# Mutating a nanobody against Shewanella OrgA

The target is the oxygen-regulated invasion protein OrgA from Shewanella, or possibly one domain of it, and the binder is a nanobody of 114 residues. All structures and mutation effects described here are computed predictions, not measurements.

Target sequence: MAQMILKYQDKHELILHPAARNAFDVMQSFPGLCNRHALPASIRSEFASQTICCLEHTDSRVKSNKVKHRVRTFQFYSPIWAASFWDNGRPPEGTLLIYEANIQDQLTPEIIEKKAWLSLLQLLCLSINSKNVAFFIDAWRHGLPEQFSRELFERNTLPDQLFCDLLSISRGTLVQQRQRQSPKCPTSDSVDIVSELTMPWEPK

Starting design: QVQLVESGGGLVQAGGSLRLSCAASGSIDDVYAMGWYRQAPGKQRELVAAILSDGSIVYADSVKGRFTLSRDNAKNTVYLQMNSLKPEDTAVYYCNVNLDGNYWGQGTQVTVSS

In silico complex, binder last:
């Protein structure tokens, strides 16, 4: 079994592998966490260009010397979440495909389905707990160097509204979360809320 | 319709060097990739290095820093410079052209003695 590579072009046909359909339908049944249109176009393109794993489908009706006249068809199966960033169901031109053209190997429909489900499980395992979104945003903002903020978002600082647009949440949600996790401190004339929120995070 | 002519394999001591050549003849107007794969006895054929249509190069992790792939665009020839060879590099090396399908050379044996 040889894994082969090429750069995707619009003349290629790219479709979902049938064995990945159930996992894909589960993914599409739930609202996305991310409003991708709130991302700059360059970042959207970066996310859309994830390397994808495919099986090349060979039409057995086509014999030998007609290869030049057929459309090459690739059936993708992992990671299925990459398709959430595609326009018109297609990755950008130049997206790297890793594919197999010989199906007599150990890449069975069962293995393909398992890989599709694993890509969805990976997404779930890396998700931020929704109750902690405000703290994640605050930690991310403080950790991101200003230079990268300028390069990625064309801004020196990232306001709460950017994250609200990105995550489709209200500013009120962020306020509520900060209040619950920064409860009433003992009365002090010099309590610095920002300082408390930026104290080192050590889960123990 | 594309014919591939490989050369440069052979026997070499560990730490030595070899250079493989693969010349493509015939029409290759729509080349998506050109490069080298290898197959050791009892193992599956694996990617070694490939030049993609945009000129970028992909290497297997096991050969990064030791092998260098290059292409002579005028001659549609790829070269694989193999340095610091190890016994685990022993395999049949196959030239591949990814065009309207996959084209393979006959293979050339590389044997690295300890």
């Amino acid at each position: 079994m040889a894994q082969m590579i090429l750069k995707y072009q619009d003349k290629h046909e790219l479709i979902l592998h049938p064995a990945a359909r159930n996992a894909f339908d589960v993914m599409q049944s739930f609202p996305g966490l991310c409003n991708r249109h709130a991302l700059p176009a360059s970042i959207r393109s970066e996310f859309a260009s994830q390397t994808i794993c495919c099986l090349e489908h060979t039409d057995s009706r086509v014999k030998s010397n007609k290869v030049k006249h057929r459309v090459r068809t690739f059936q993708f199966y992992s990671p299925i979440w990459a398709a959430s960033f595609w326009d018109n169901g297609r990755p950008p031109e130049g997206t790297l495909l890793i594919y197999e053209a010989n199906i007599q190997d150990q890449l069975t429909p069962e293995i393909i389905e398992k890989k599709a489900w694993l890509s969805l499980l990976q997404l779930l395992c890396l998700s931020i707990n929704s109750k902690n979104v405000a703290f994640f945003i605050d930690a991310w903002r403080h950790g991101l160097p200003e230079q990268f903020s300028r390069e990625l978002f064309e801004r020196n600082t990232l306001p709460d509204q950017l994250f609200c647009d990105l995550l489709s949440i209200s500013r009120g949600t962020l306020v509520q979360q900060r209040q619950r996790q920064s409860p009433k401190c003992p009365t002090s004339d010099s309590v610095d809320i920002v300082s408390e929120l930026t104290m080192p995070w050590e889960p123990k | 319709q594309v014919q591939l002519v490989e050369s440069g394999g052979g026997l070499v001591q560990a730490g030595g060097s070899l250079r493989l050549s693969c010349a493509a003849s015939g029409s290759i107007d729509d080349v998506y990739a050109m490069g080298w794969y290898r197959q050791a006895p009892g193992k599956q054929r694996e990617l070694v290095a490939a030049i993609l249509s945009d000129g970028s190069i992909v290497y297997a992790d096991s050969v990064k820093g030791r092998f260098t792939l290059s292409r002579d665009n005028a001659k549609n020839t790829v070269y694989l410079q193999m340095n610091s060879l190890k016994p685990e590099d022993t395999a049949v090396y196959y030239c591949n052209v990814n065009l309207d399908g996959n084209y393979w050379g006959q293979g050339t044996q590389v044997t690295v003695s300890s």

The starting design has no reliably predicted position on the target. Each variant adds one mutation to the parent sequence, meaning the best design so far, and is compared with it. Mutations are always in the binder, and residues are numbered sequentially along each chain, not by an antibody scheme.

1. Tyr32 to Asp changes a CDR1 residue that has no assignable contacts in the starting design. With this mutation, the binder is predicted to end up binding far better, and Asp32 is carried forward. It rests against target Leu6 and His12, hydrogen-bonds to that histidine, and forms salt bridges with target Lys11 and Arg72. An acid suits these basic neighbours, but the gain may come mainly from replacing a bulky ring with a side chain that fits.

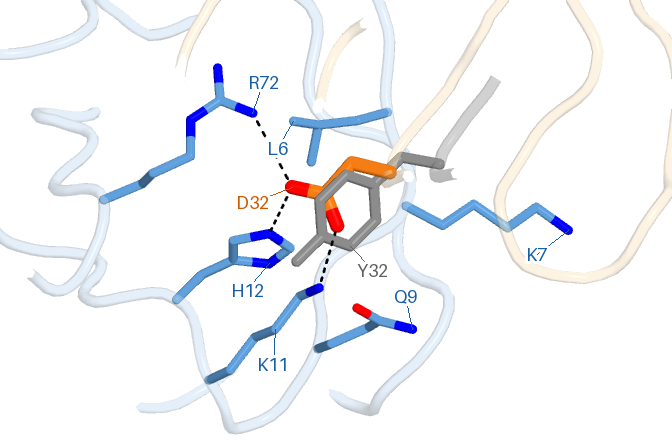
Tyr32 to Asp near target Leu6, Lys11, His12 and Arg72, with the old side chain gray, the new one orange and target residues blue. Dashes in these pictures mark polar contacts in a single prediction; only those that persist from model to model count as bonds in the text.

2. Leu52 to Ala shortens a CDR2 side chain that lies against target Ile5 and Lys7. By the model's reckoning, this variant is a far weaker binder than the parent sequence, so Leu52 stays. The nanobody can no longer be placed with confidence. Alanine's lone methyl group probably cannot cover the nonpolar surface offered by the isoleucine and the lysine's hydrocarbon stem.

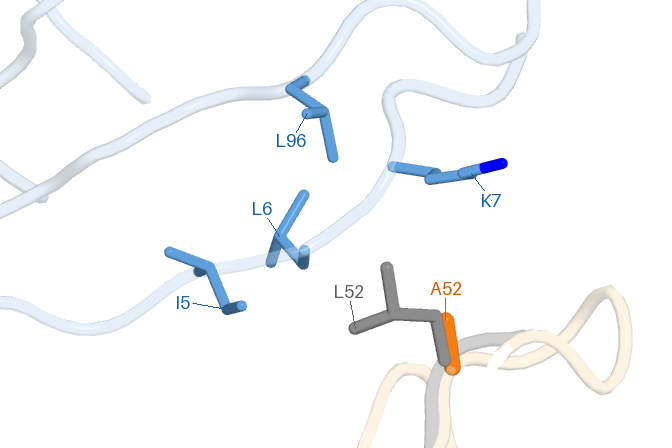
Leu52 to Ala, overlaid on the parent's pose, beside target Ile5, Leu6, Lys7 and Leu96.

3. Asn98 to Tyr replaces a CDR3 amide that hydrogen-bonds to target Arg72 and Tyr99. The binder with this mutation is predicted to underperform the parent sequence by a wide margin and is set aside. No dependable binding arrangement emerges. The large ring likely cannot fit where the short amide makes its polar contacts.

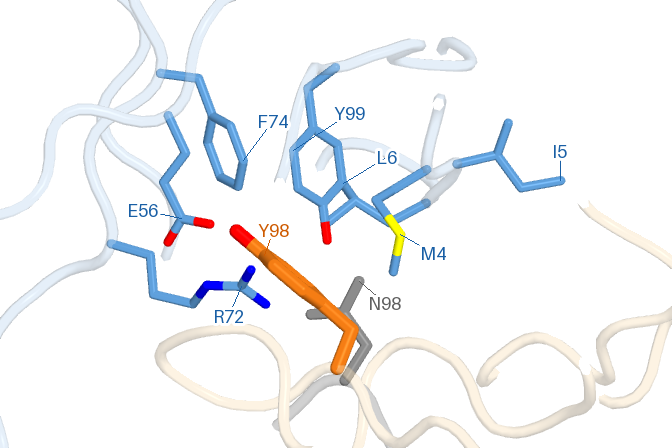
Asn98 to Tyr, overlaid on the parent's pose, with target residues including Met4, Arg72 and Tyr99.

4. Leu52 to Val puts a shorter, branched hydrophobic residue at the contact with target Ile5 and Lys7. Here the binder ends up with much worse predicted binding, and leucine is retained. The complex has no settled geometry. Valine branches closer to the backbone and probably falls short of the target strand, suggesting that reach matters as well as hydrophobicity.

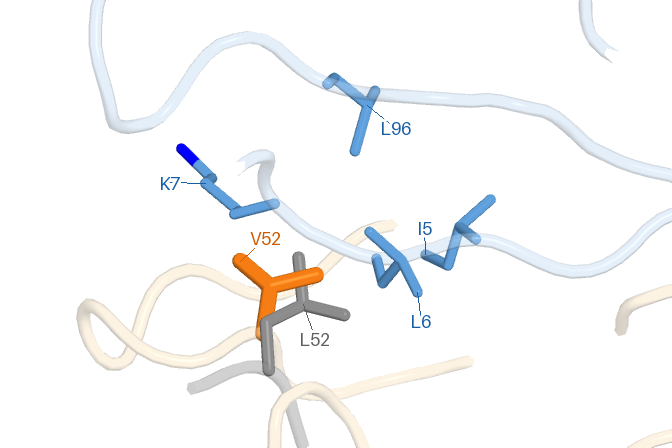
Leu52 to Val beside target Ile5, Leu6, Lys7 and Leu96.

5. Asp30 to Glu lengthens a CDR1 acid that only grazes target Lys11. The model rates this variant about as good a binder as the parent sequence, which stays unchanged. Glu30 makes the same marginal contact, so the extra methylene group seems to matter little at this edge of the interface.

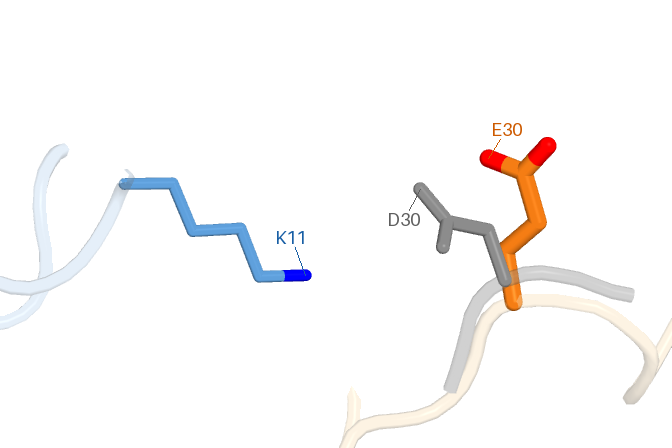
Asp30 to Glu beside target Lys11.

6. Val58 to Gly removes a CDR2 side chain that leans on target Ile5. The resulting binder is predicted to fall far behind the parent sequence, and Val58 stays. Its position on the target becomes uncertain. Glycine gives up a hydrophobic contact and makes the backbone more flexible, and either effect could account for the loss.

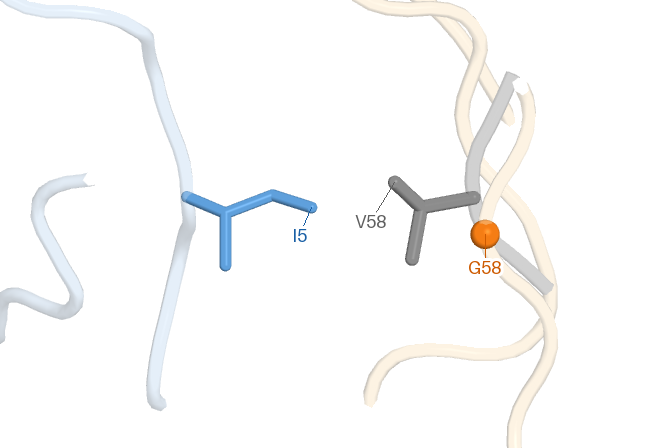
Val58 to Gly beside target Ile5.

7. Asp100 to Leu replaces a CDR3 acid at the fringe of target Lys68 and Arg72. Predicted binding ends up far worse, and the mutation is dropped. The model finds no convincing placement for this variant. Such faint original contacts do not readily explain so large a loss, although an acid may suit these basic surroundings better than a hydrophobic group.

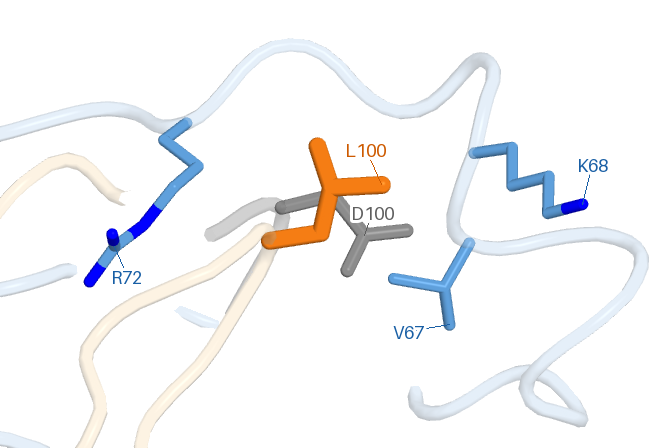
Asp100 to Leu near target Val67, Lys68 and Arg72.

8. Gly101 to Glu adds an acidic side chain where CDR3 just brushes target Arg72. By the model's estimate, this variant is a stronger binder than the parent sequence, and it becomes the new parent. Glu101 itself has no consistent target contact. Elsewhere, binder Tyr37 and Arg45 now meet target Ala2, and binder Ser56 hydrogen-bonds to target Lys7. The benefit may be indirect, through a less flexible loop or longer-range attraction to the target's positive charges.

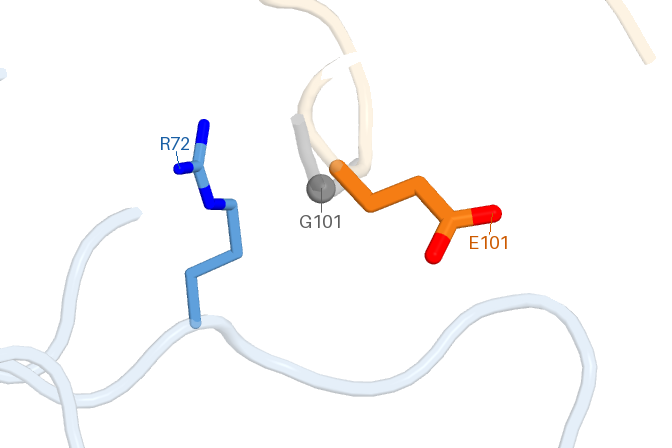
Gly101 to Glu near target Arg72.

9. Asp54 to Glu extends a CDR2 acid that sits against target Lys7 and forms a salt bridge with it. The binder with this mutation is computed to underperform the parent sequence greatly, so Asp54 stays. Glu54 keeps both the packing and the salt bridge, leaving the result unexplained by contacts. One possibility is that the longer, more flexible chain pays a higher price to hold the same interaction.

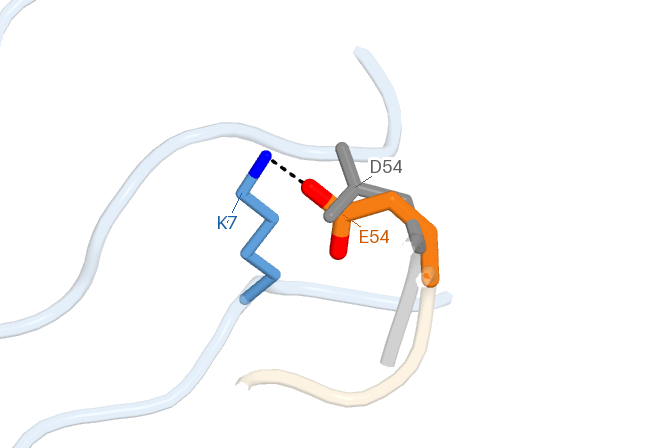
Asp54 to Glu beside target Lys7.

10. Asp32 to Ser shrinks the residue that touches target Leu6, pairs with Lys11 and Arg72, and hydrogen-bonds to His12. The binder is expected to end up binding worse, and Asp32 is kept. Ser32 retains only the Leu6 contact, and the bond from binder Ser56 to target Lys7 also disappears. Serine may be too small to fill the site and reach the histidine.

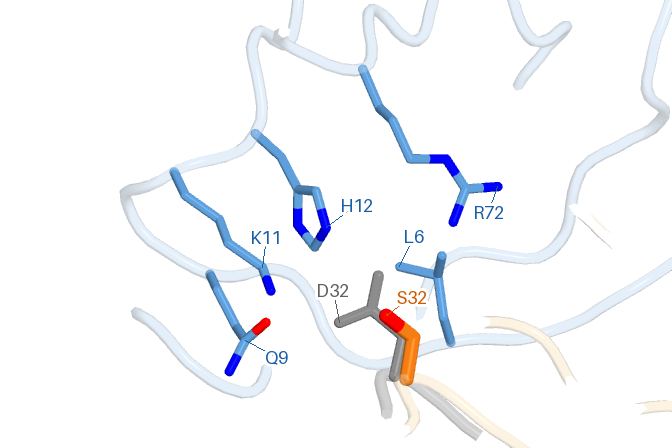
Asp32 to Ser among target Leu6, Lys11, His12 and Arg72.

11. Asn102 to Arg changes a CDR3 residue that contacts target Met4 and hydrogen-bonds to target Tyr99. In the model, this variant is a much weaker binder than the parent sequence, and it is discarded. It has no well-defined position on the target. Arginine is probably too long to reproduce the amide's contacts, and its charge may be repelled by nearby target Arg72.

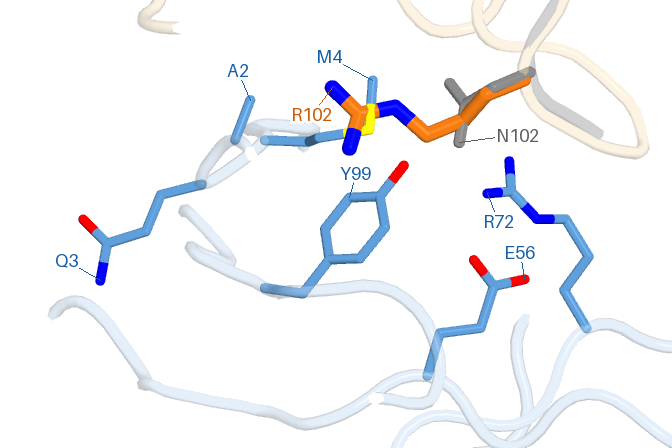
Asn102 to Arg, overlaid on the parent's pose, near target Met4, Glu56, Arg72 and Tyr99.

12. Asp32 to Asn keeps the shape but removes the charge of the residue contacting target Leu6, Lys11, His12 and Arg72. This binder roughly matches the parent sequence in predicted binding, and the parent is retained. Asn32 loses both salt bridges while keeping the Leu6 packing and the His12 hydrogen bond. Binder Asp30 gains a salt bridge and a backbone hydrogen bond with target Lys11, binder Leu47 reaches target Ile5, and binder Ser56 loses its bond to target Lys7. Charge at position 32 thus appears dispensable, perhaps helped here by the neighbouring acid.

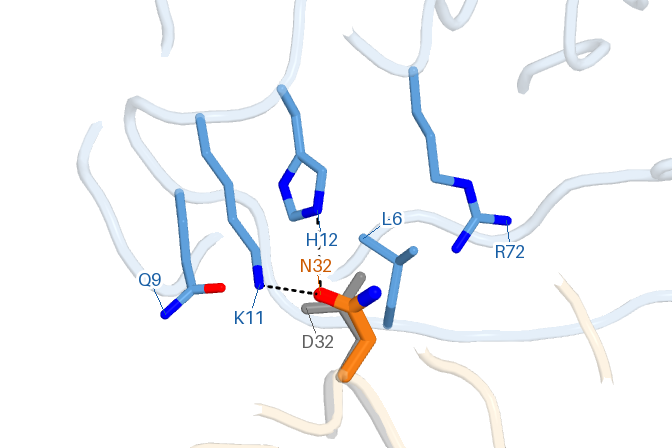
Asp32 to Asn among target Leu6, Lys11, His12 and Arg72.

13. Ser56 to Thr adds a methyl group to a CDR2 residue that hydrogen-bonds to target Lys7. The binder is predicted to end up binding about as well as before, so Ser56 stays. Thr56 makes only glancing contact with the lysine, which suggests that the hydrogen bond contributes little.

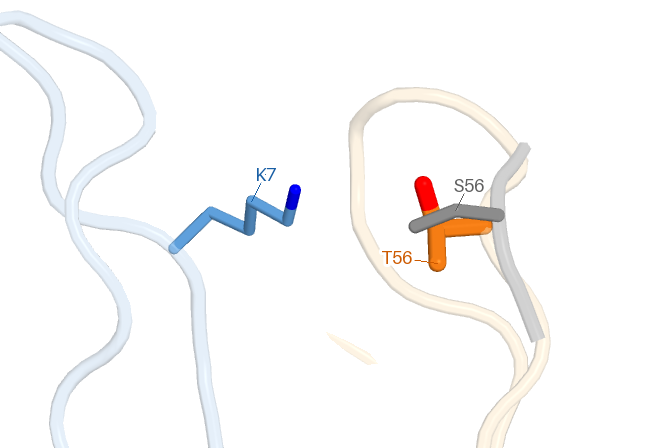
Ser56 to Thr beside target Lys7.

14. Asn98 to Asp places a negative charge on the residue that hydrogen-bonds to target Arg72 and Tyr99. By the model's reckoning, this variant is a stronger binder than the parent sequence, and Asp98 is carried forward with Asp32 and Glu101. It forms a salt bridge with target Arg72 and keeps the bond to Tyr99. Binder Leu47 gains contact with target Ile5, while binder Arg45 and Ser56 lose their respective links to target Ala2 and Lys7. The likely advantage is a complementary charge added with almost no change in shape.

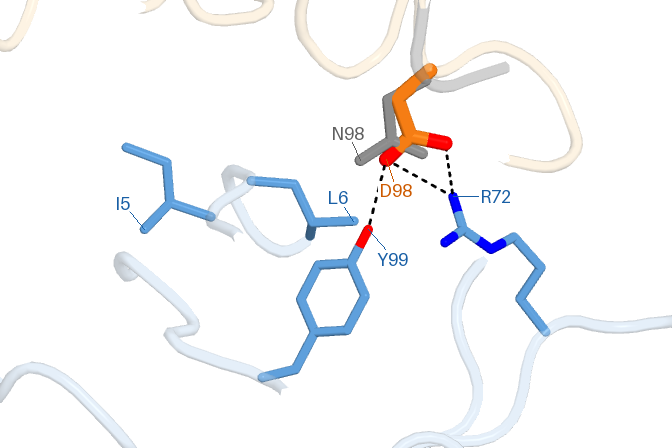
Asn98 to Asp near target Ile5, Leu6, Arg72 and Tyr99.

15. Asp32 to Leu puts a hydrocarbon in place of the acid that touches target Leu6 and makes polar contacts with Lys11, His12 and Arg72. The binder with this mutation is predicted to be about level with the parent sequence, which keeps Asp32. Leu32 nestles against target Leu6 and His12, and binder Arg45 regains contact with target Ala2. Packing can apparently substitute for the polar bonds. Asp, Asn and Leu share a similar length and branching, so size may be what this site selects.

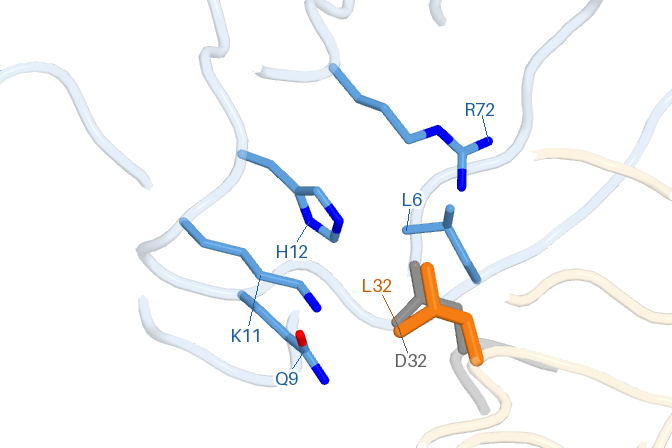
Asp32 to Leu among target Leu6, Lys11, His12 and Arg72.

16. Leu52 to Phe brings an aromatic ring to the contact with target Ile5 and Lys7. Modelled binding ends up worse, and Leu52 is kept. Phe52 touches both residues as well as target Leu6 and Leu96, and binder Ser56 recovers its bond to target Lys7. Wider contact need not mean a better fit, and the rigid ring may sit less comfortably against this strand than leucine does.

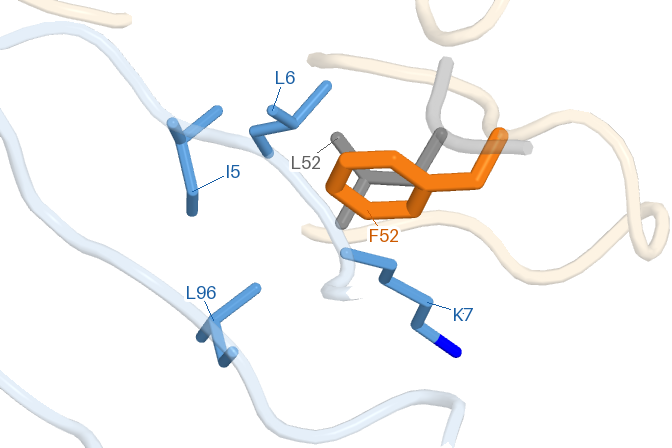
Leu52 to Phe beside target Ile5, Leu6, Lys7 and Leu96.

17. Asp54 to Phe replaces the acid that lies against target Lys7 and pairs with its charge. The model judges this variant a weaker binder than the parent sequence, and it is not adopted. Phe54 spreads over target Lys7, Gln9, Glu93 and Gly94, and binder Ser56 hydrogen-bonds to the lysine, but the salt bridge is gone. Covering this largely polar patch probably compensates only in part. Since glutamate fares poorly even with the bridge intact, aspartate's compactness seems to matter too.

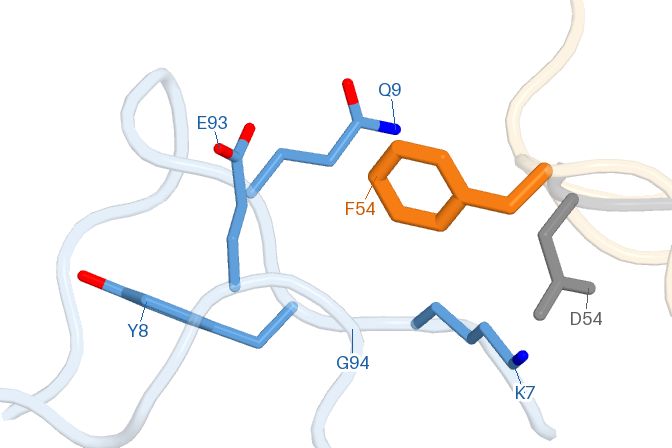
Asp54 to Phe near target Lys7, Gln9, Glu93 and Gly94.

18. Asp100 to Glu lengthens a CDR3 acid that now only skims target His69 and Arg72. The binder with this mutation approximately matches the parent sequence in predicted strength, so Asp100 stays. Glu100 makes a backbone hydrogen bond with target Arg70, and binder Arg45 touches target Ala2, without evident benefit. Taken with the leucine variant, this suggests that charge or polarity matters more here than exact length.

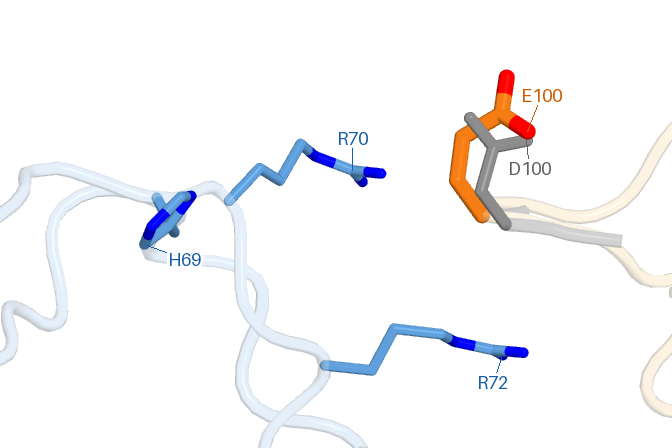
Asp100 to Glu near target His69, Arg70 and Arg72.

The best design overall is variant 14, which combines Tyr32 to Asp, Gly101 to Glu and Asn98 to Asp. It is predicted to bind far better than the starting design, though confidence in its modelled interface is only moderate.

Final design: QVQLVESGGGLVQAGGSLRLSCAASGSIDDVDAMGWYRQAPGKQRELVAAILSDGSIVYADSVKGRFTLSRDNAKNTVYLQMNSLKPEDTAVYYCNVDLDENYWGQGTQVTVSS

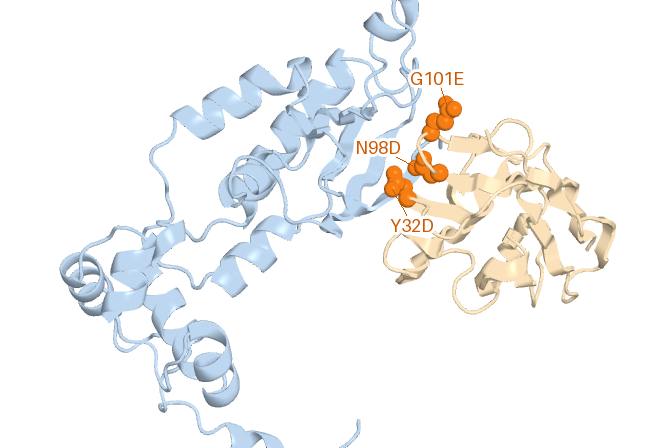
The whole final complex, with the target pale blue, the binder pale orange and the side chains that differ from the start shown as orange spheres.

The predictions favor a binder that covers the target's N-terminal strand, from Met4 to Lys7, with well-fitted hydrophobic side chains. Binder Leu52 and Val58 appear central, both resting on target Ile5, and leucine at 52 is preferred to the smaller and larger residues tried. The framework adds contacts whose importance is untested: binder Leu47 meets target Ile5, binder Tyr37 and Trp104 lie against target Met4, and binder Gln44 hydrogen-bonds to target Gln106 and the backbone of Met1.

Around that strand, the predictions favor compact polar residues, often acidic. Binder Asp54 pairs with target Lys7, binder Asp98 engages target Arg72 and Tyr99, and binder Asn102 contacts target Met4 and Tyr99. Binder position 32 does best with a medium-sized side chain that reaches target Leu6 and His12, whether Asp, Asn or Leu. Acids are also favored at binder positions 100 and 101 despite little direct contact, while positions 30 and 56 tolerate the conservative changes tried.

The changes to avoid, according to the predictions, are aromatic rings at binder positions 32, 52, 54 and 98, undersized residues at 32, 52 and 58, a longer acid at 54, leucine at 100 and arginine at 102.